Designing a minibinder for the regulatory protein MarR of Clostridium pasteurianum

Target sequence: MDKKILFNKLITFTASVERTVQELSKDAKPDMVTPVQFSILQYITINKLVTLSQISHCEDISMSNASREIKKLENMDLIEKIDDIEDKRKQFIRLSRNGEIIMNTAFSHIESRFLNIINKLCENNLEDIYNAIDLLNHSLFIR

Starting binder: DEEIERLLRKVRRKFPDQGFFVMYFVKKMKEEGASDEEIIETIVFFYILFSSQDERALEELEQ

Predicted structure:
Amino acid sequence: MDKKILFNKLITFTASVERTVQELSKDAKPDMVTPVQFSILQYITINKLVTLSQISHCEDISMSNASREIKKLENMDLIEKIDDIEDKRKQFIRLSRNGEIIMNTAFSHIESRFLNIINKLCENNLEDIYNAIDLLNHSLFIR
Amino acid sequence: DEEIERLLRKVRRKFPDQGFFVMYFVKKMKEEGASDEEIIETIVFFYILFSSQDERALEELEQ
């Protein structure tokens, strides 16, 4: 086998992976929030407890713009502010219960779309795919 | 971690849909106890992967 053919096949495989990721992730944003608001919610989801200054820095927006978006998200009951017990001048921001539900729903779209693909496969195909991924991870991909 | 946040910001801004997938994947990695180095390497990998499929490269080839 020509090793250049194998390399080109790997490149084509990476294009297929990217197209699949795009399909799994598109339209996951809830309609009730803007793209900036969704980006803020994603940041809070990962970091769990954050300050306004951290949001402003992460999203590369002004403190006043960050404050405005946080107020809108609070009015939607998607985030809540928490005073530091030891320093009441310091406020933290986290997802509210409704914010957690909305973000978990958005994540479930990725899982649901993946399961729709998988549900069309028979059990032998699933095992073959699992073993092929293992083979790649233990041979060609550096871990 | 400031480097993870910086890299995630770059991916999410350039690839908003694919960036949501990366955020989901990083969340799972953190829950499973992955190191910051492993997470950084994963984000860089996805950024390179998504950039290789960027339609902007076609515009460069037209010159």
């Amino acid at each position: 086998m020509d090793k250049k053919i194998l390399f080109n096949k790997l490149i084509t495989f990476t294009a297929s992976v990217e197209r699949t990721v795009q399909e799994l992730s598109k339209d996951a944003k809830p309609d009730m929030v803007t793209p900036v608001q969704f980006s803020i919610l994603q940041y809070i989801t990962i970091n769990k407890l954050v300050t306004l200054s951290q949001i402003s820095h992460c999203e590369d927006i002004s403190m006043s713009n960050a404050s405005r978006e946080i107020k809108k998200l609070e009015n939607m009951d998607l985030i809540e502010k928490i005073d530091d017990i030891e320093d009441k001048r310091k406020q933290f921001i986290r997802l509210s219960r409704n914010g957690e539900i909305i973000m978990n729903t958005a994540f479930s779209h990725i899982e649901s779309r993946f399961l729709n693909i998988i549900n069309k496969l028979c059990e032998n195909n699933l095992e073959d795919i699992y073993n092929a991924i293992d083979l790649l991870n233990h041979s060609l991909f550096i871990r | 971690d400031e480097e993870i946040e910086r890299l995630l910001r770059k991916v999410r801004r350039k690839f908003p849909d694919q960036g949501f997938f990366v955020m989901y994947f990083v969340k799972k990695m953190k829950e499973e106890g992955a190191s910051d180095e492993e997470i950084i390497e994963t984000i860089v990998f996805f950024y390179i992967l998504f950039s290789s499929q960027d339609e902007r490269a076609l515009e460069e080839l037209e010159q």

Every structure and binding outcome described here comes from computational prediction rather than measurement.

1. Problem: Binder F50, in helix 3, packs against target E18 and V21. In the model, does F50K tighten or loosen the complex? Solution: It loosens the modelled complex, and the starting design stays. No reliable binding pose emerges. Lysine is flexible and charged, so it probably covers V21 less well than an aromatic ring, even with an acidic residue nearby.

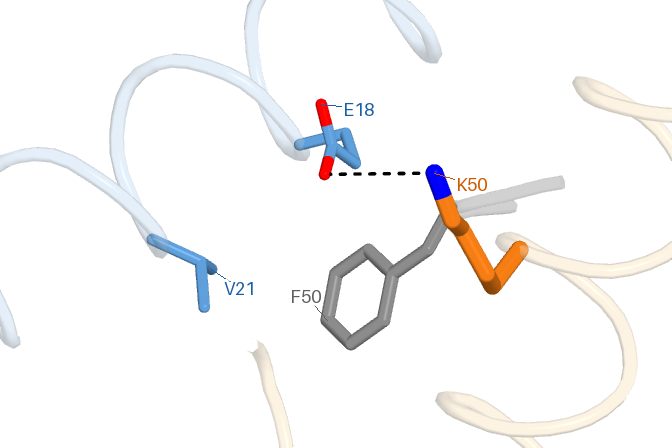
F50K beside target E18 and V21, with the old side chain gray, the new one orange and target residues blue. Here and below, any dashes link polar atoms that lie close in one sampled model; the description keeps to bonds found in a majority of the models.

2. Problem: Binder E5, in helix 1, packs on target Y43 and hydrogen-bonds to it. Does E5D hurt predicted binding? Solution: No, it helps, and this candidate becomes the best design so far. D5 still rests on Y43, but its hydrogen bond goes to target N47. The shorter side chain may hold the same charge in a better position.

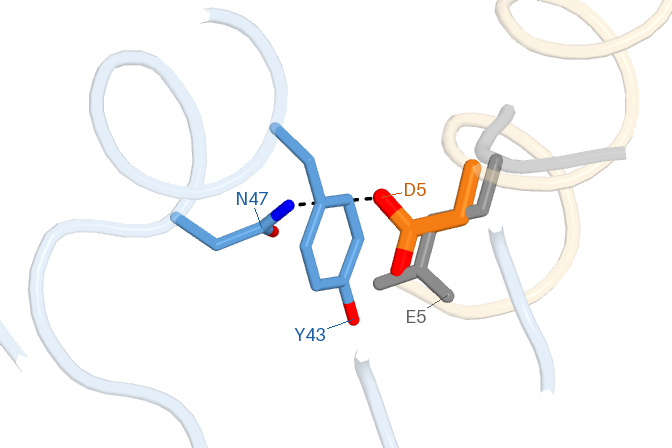
E5D with target Y43 and N47.

3. Problem: Binder D17, in helix 2, hydrogen-bonds to target Q22, packs on Q22 and K26, and bonds to S25 through its backbone. Does the D17P candidate lose or gain predicted affinity? Solution: It loses predicted affinity and is dropped. The model cannot place it with confidence. Proline has no backbone NH and restricts the chain's shape, which may disturb the approach to S25.

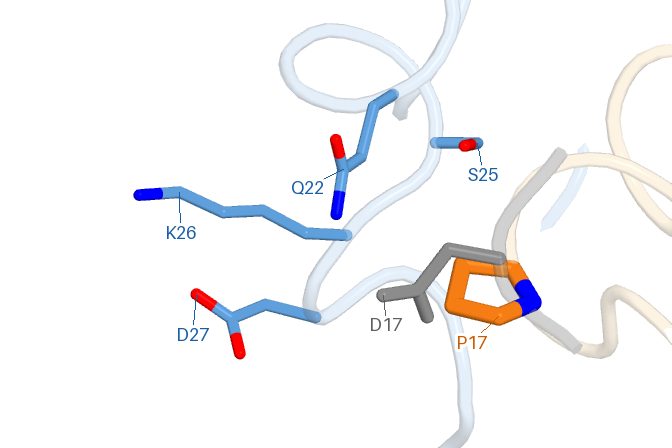
D17P with target Q22, S25, K26 and D27.

4. Problem: Binder G19, in helix 2, makes no lasting target contact. Explain what G19Y does to modelled binding. Solution: It greatly enhances modelled binding and is carried forward. Y19 packs on target Q42. Binder R9 gains packing and a hydrogen bond with target H57, while binder R12 trades its bonds to target S39 for one to the backbone of C58. Binder D5 loses its bond to target N47. Tyrosine plausibly fills empty space and steadies the helix better than glycine.

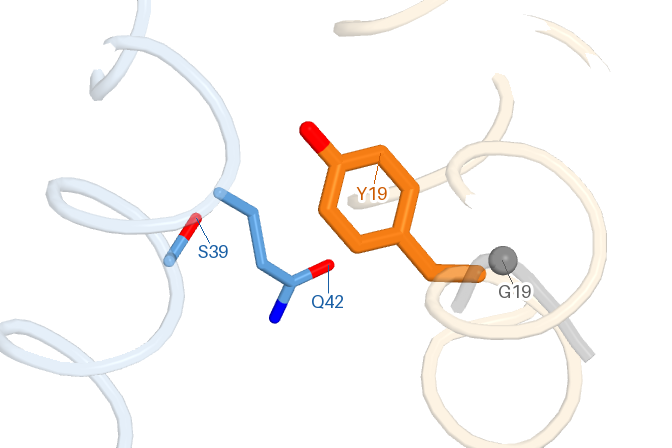
G19Y with target S39 and Q42.

5. Problem: Binder Y19 now lies against target Q42. Is Y19E a predicted improvement over the best design so far? Solution: No, it is a step backward, and tyrosine stays. E19 only grazes target S39 and Q42. Binder F21 picks up target L24, but binder R12 loses a salt bridge to target D60. This suggests that a broad ring suits the position better than a smaller, charged side chain.

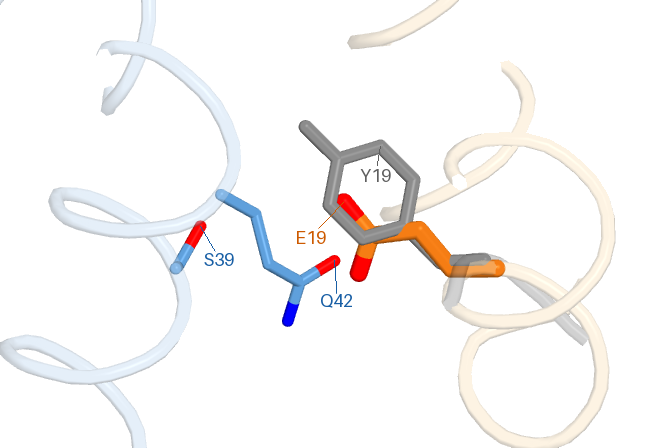
Y19E with target S39 and Q42.

6. Problem: Binder L8, in helix 1, brushes target I46. In helix 2, binder F21 packs on target V21 and I110, binder Y24 on target F107, I110 and E111 (with a hydrogen bond to E111), and binder K27 on target T45 and F107. Does L8I+F21L+Y24E+K27Q tighten or loosen the modelled complex? Solution: It loosens it greatly in the model and is discarded, with no dependable pose. Removing two rings from a hydrophobic patch and putting an acid near E111 could explain this, but no single mutation can be blamed.

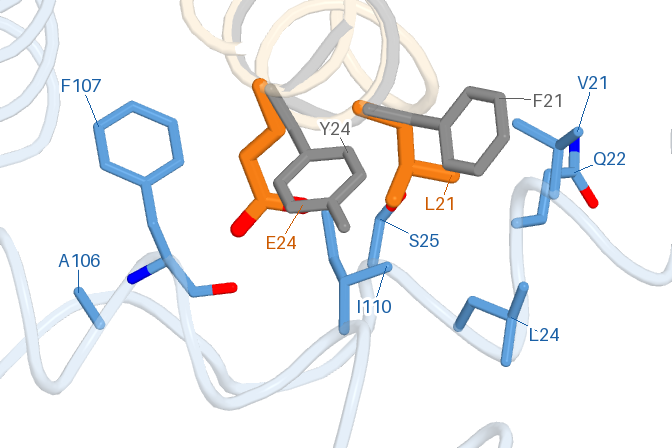
F21L and Y24E laid onto the earlier design's pose, with target V21, Q22, L24, S25, A106, F107 and I110.

7. Problem: Binder F46, in helix 3, has no persistent contact with the target. Does F46L hurt predicted binding? Solution: No, predicted binding is essentially unchanged, and F46 is retained. Leucine also stays clear of the target, although binder F20 adds a contact with target S25. Away from the interface, either hydrophobic side chain seems adequate.

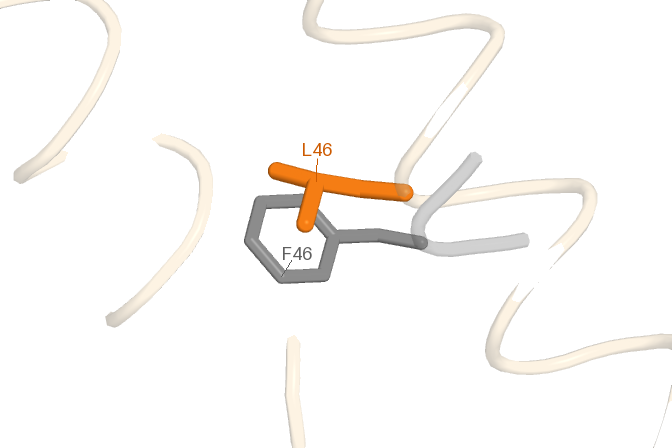
F46L, with no target residue close enough to be drawn.

8. Problem: Binder M23, in helix 2, packs on target Q42, I46 and F107. Does M23L lose or gain predicted affinity? Solution: It loses predicted affinity, so methionine stays. L23 touches the same three residues, so these contacts alone do not explain the loss. Elsewhere, binder R9 stops packing on target H57, and binder R12 loses its packing on target E59 and salt bridge to D60, although new contacts form with target N47, S39 and L24. Branched leucine may seat the binder differently from flexible methionine.

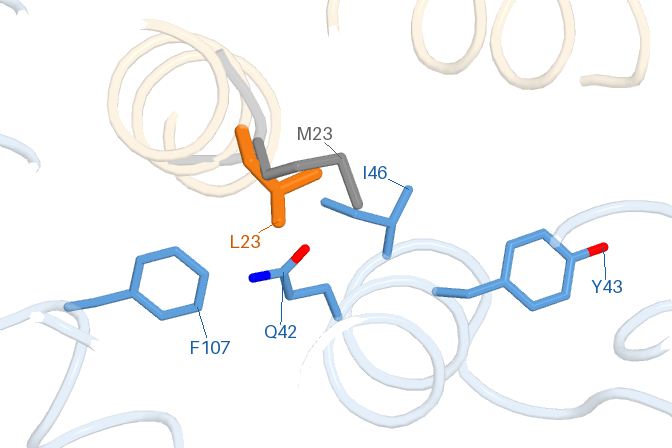
M23L with target Q42, Y43, I46 and F107.

9. Problem: In the best design so far, binder D17 only skims target Q22 and S25. Explain what D17K does to modelled binding. Solution: It leaves modelled binding about the same and is not adopted. K17 packs on target Q22, and binder F20 reaches target S25. Since reversing the charge matters little, the earlier loss with proline more likely reflects backbone shape.

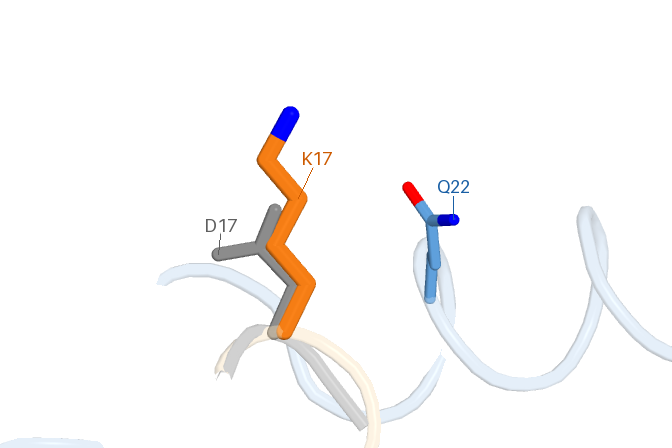
D17K with target Q22.

10. Problem: Along helix 2, binder Q18 hydrogen-bonds to target E18 and packs on V21 and Q22. Binder M23 touches target Q42, I46 and F107, binder K27 touches target T45 and F107, and binder K30 touches target I46. Is Q18R+M23F+K27R+K30R a predicted improvement? Solution: No, it is a large step backward and is set aside. No convincing pose is found. Four bulkier side chains may crowd the interface, though their separate effects are unknown.

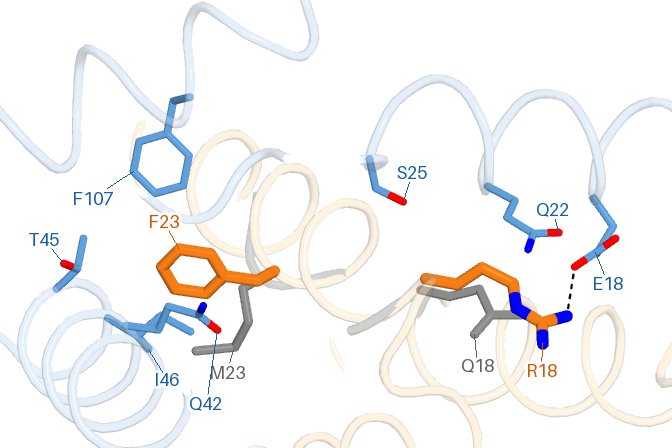
M23F and Q18R with target E18, Q22, S25, Q42, T45, I46 and F107.

11. Problem: Binder Q18 bonds to target E18 and packs on V21 and Q22. In the loop after helix 3, binder S52 grazes target T14, and binder Q53 packs on target A15 and E18. Binder E55, in helix 4, has no steady target contact. Does Q18E+S52G+Q53L+E55L tighten or loosen the modelled complex? Solution: It tightens the modelled complex and becomes the best design so far. L53 packs on target L10, I11 and T14, G52 skims I11 and T14, and L55 stays off the target. Binder E18 packs on target E18, V21 and Q22 and hydrogen-bonds to Q22, while binder F20 adds target S25. The new hydrophobic packing may outweigh repulsion between the two E18 residues, but no mutation is tested alone.

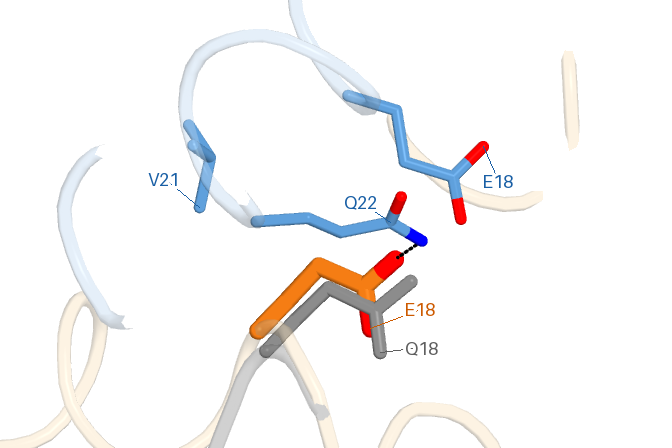
Q18E with target E18, V21 and Q22.

12. Problem: Binder Y24 packs on target F107, I110 and E111 and hydrogen-bonds to E111. Does Y24K hurt predicted binding? Solution: Yes, it hurts predicted binding severely, and Y24 stays. The candidate has no trustworthy pose. Lysine could in principle pair with E111, but it probably cannot replace a ring that covers two hydrophobic residues while its hydroxyl serves the acid.

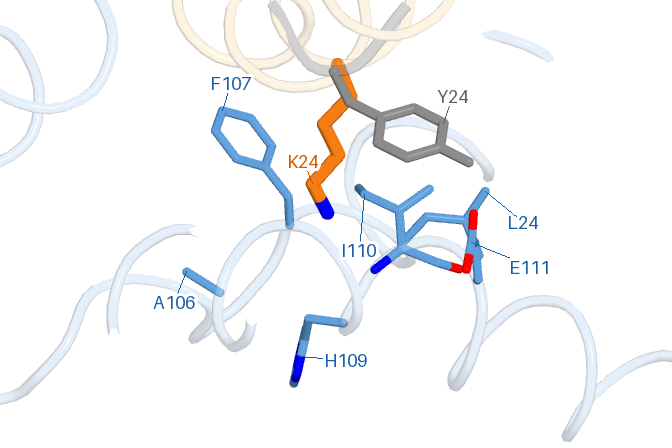
Y24K laid onto the earlier design's pose, with target L24, A106, F107, H109, I110 and E111.

13. Problem: Binder Y19 now just brushes target S39 and Q42. Binder F20 packs on target S25, A28, F38, Q42, A106, F107 and I110, binder F21 on target V21, L24 and I110, and binder M23 on target Q42, I46 and F107. Does Y19A+F20N+F21L+M23G lose or gain predicted affinity? Solution: It loses a great deal of predicted affinity and is dropped. The model finds no secure placement. Shrinking all four side chains probably strips helix 2 of much of its hydrophobic face, though each one's share is unknown.

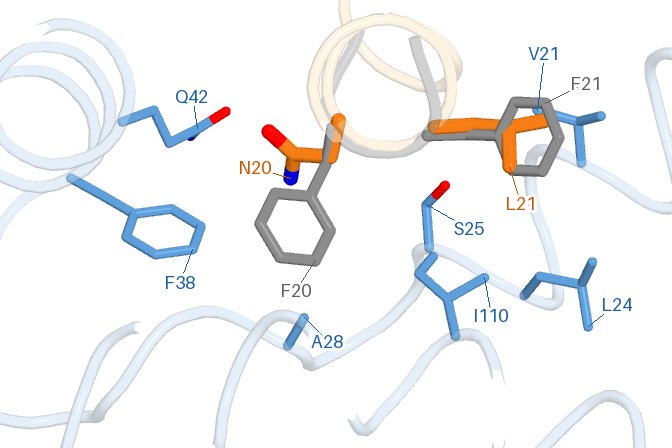
F20N and F21L laid onto the earlier design's pose, with target V21, L24, S25, A28, F38, Q42 and I110.

14. Problem: Binder D5 packs on and bonds to target Y43, and binder R9 packs on target H57 and C58. Binder R12 bonds to the backbone of target C58, packs on E59, and forms salt bridges with E59 and D60. Binder E41, in helix 3, has no regular target contact. Explain what D5N+R9K+R12M+E41S does to modelled binding. Solution: It greatly impairs modelled binding and is not kept. N5 packs on target Y43 and bonds to N47, K9 bonds to the backbone of target H57, and S41 stays off the target. M12 barely reaches target S39 and C58. Binder F20 and M23 also lose target S25 and F107, respectively. The missing salt bridges are a plausible cause, but R12M is not isolated.

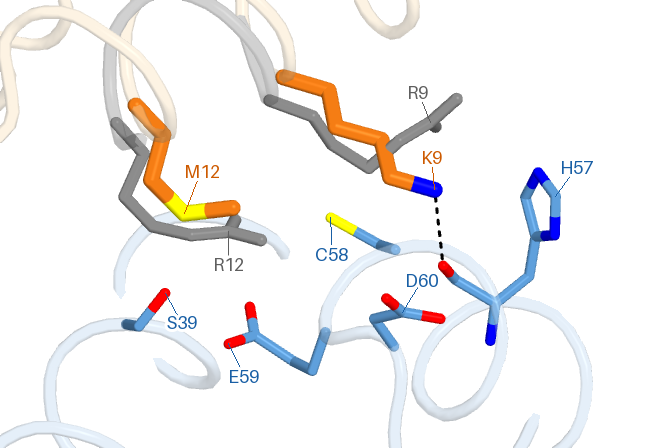
R9K and R12M with target S39, H57, C58, E59 and D60.

15. Problem: Binder R13, in helix 1, forms a salt bridge with target D60. Is R13K a predicted improvement? Solution: No, it is on par, and R13 remains. K13 makes the same salt bridge, suggesting that either positive side chain serves here.

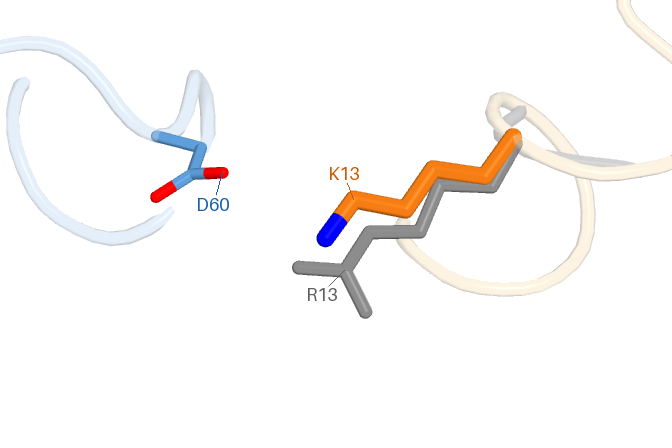
R13K with target D60.

16. Problem: Binder K27 packs on target T45 and F107. Does K27W tighten or loosen the modelled complex? Solution: Neither; the modelled complex is about as tight, and K27 stays. W27 keeps both contacts and adds target I46, while binder E31 gains a salt bridge to target K48. The position seems to tolerate a large ring, but the extra contacts bring no clear benefit.

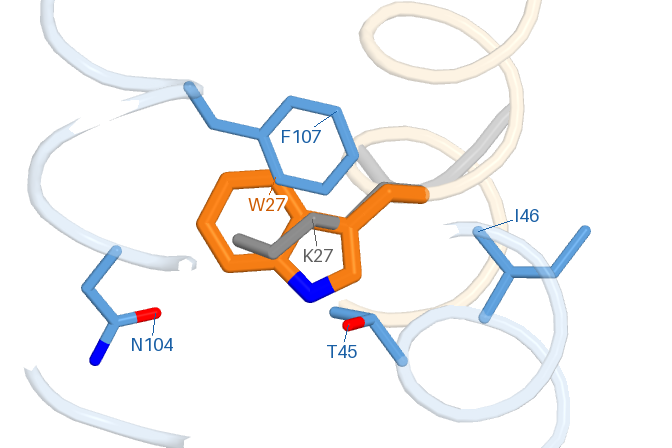
K27W with target T45, I46, N104 and F107.

17. Problem: Binder D17 now packs on target Q22. Does D17K hurt predicted binding in this background? Solution: No, predicted binding is essentially unchanged, and D17 is retained. K17 likewise packs on Q22, a neutral partner that apparently accepts either charge.

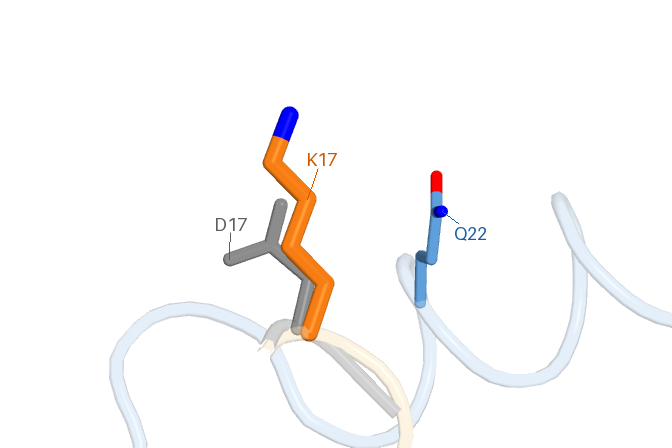
D17K with target Q22.

The overall best is candidate 11, which carries E5D+Q18E+G19Y+S52G+Q53L+E55L. It is predicted to bind far better than the starting design, with a confidently modelled interface.

Final binder: DEEIDRLLRKVRRKFPDEYFFVMYFVKKMKEEGASDEEIIETIVFFYILFSGLDLRALEELEQ

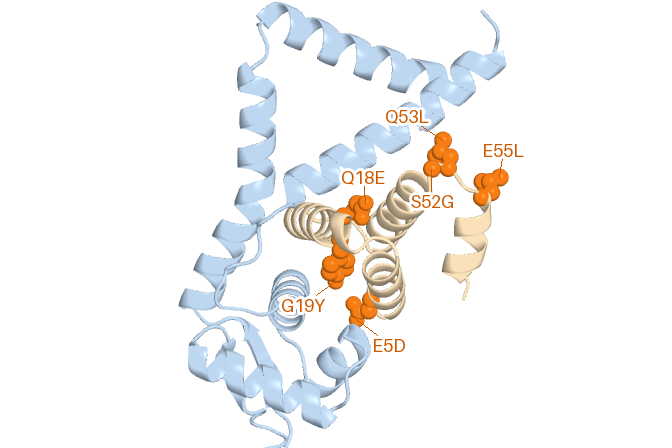
The whole final complex, with the target pale blue, the binder pale orange and side chains that differ from the start as orange spheres.

For this target, the predictions favor a large hydrophobic face on binder helix 2. Binder F20 and F21 cover the target surface around V21, L24, F38, F107 and I110, though neither is tested alone. Binder Y24 suits target F107, I110 and E111, methionine is preferred to leucine at binder position 23, and tyrosine to glycine or glutamate at position 19. Binder F50 on target E18 and V21 extends the packing, as does binder L53 on target L10, I11 and T14, although its individual benefit is uncertain.

On helix 1, the predictions favor aspartate over glutamate at binder position 5, beside target Y43. They also support keeping binder R9 against target H57 and C58, and positive charges at binder positions 12 and 13 facing target E59 and D60. Binder positions 17, 27 and 46 tolerate lysine, tryptophan and leucine, respectively, without clear gain. The changes to avoid, according to the models, are proline at 17, charged replacements for the rings at 19, 24 and 50, and shrinking or enlarging several contact residues of helix 2 at once.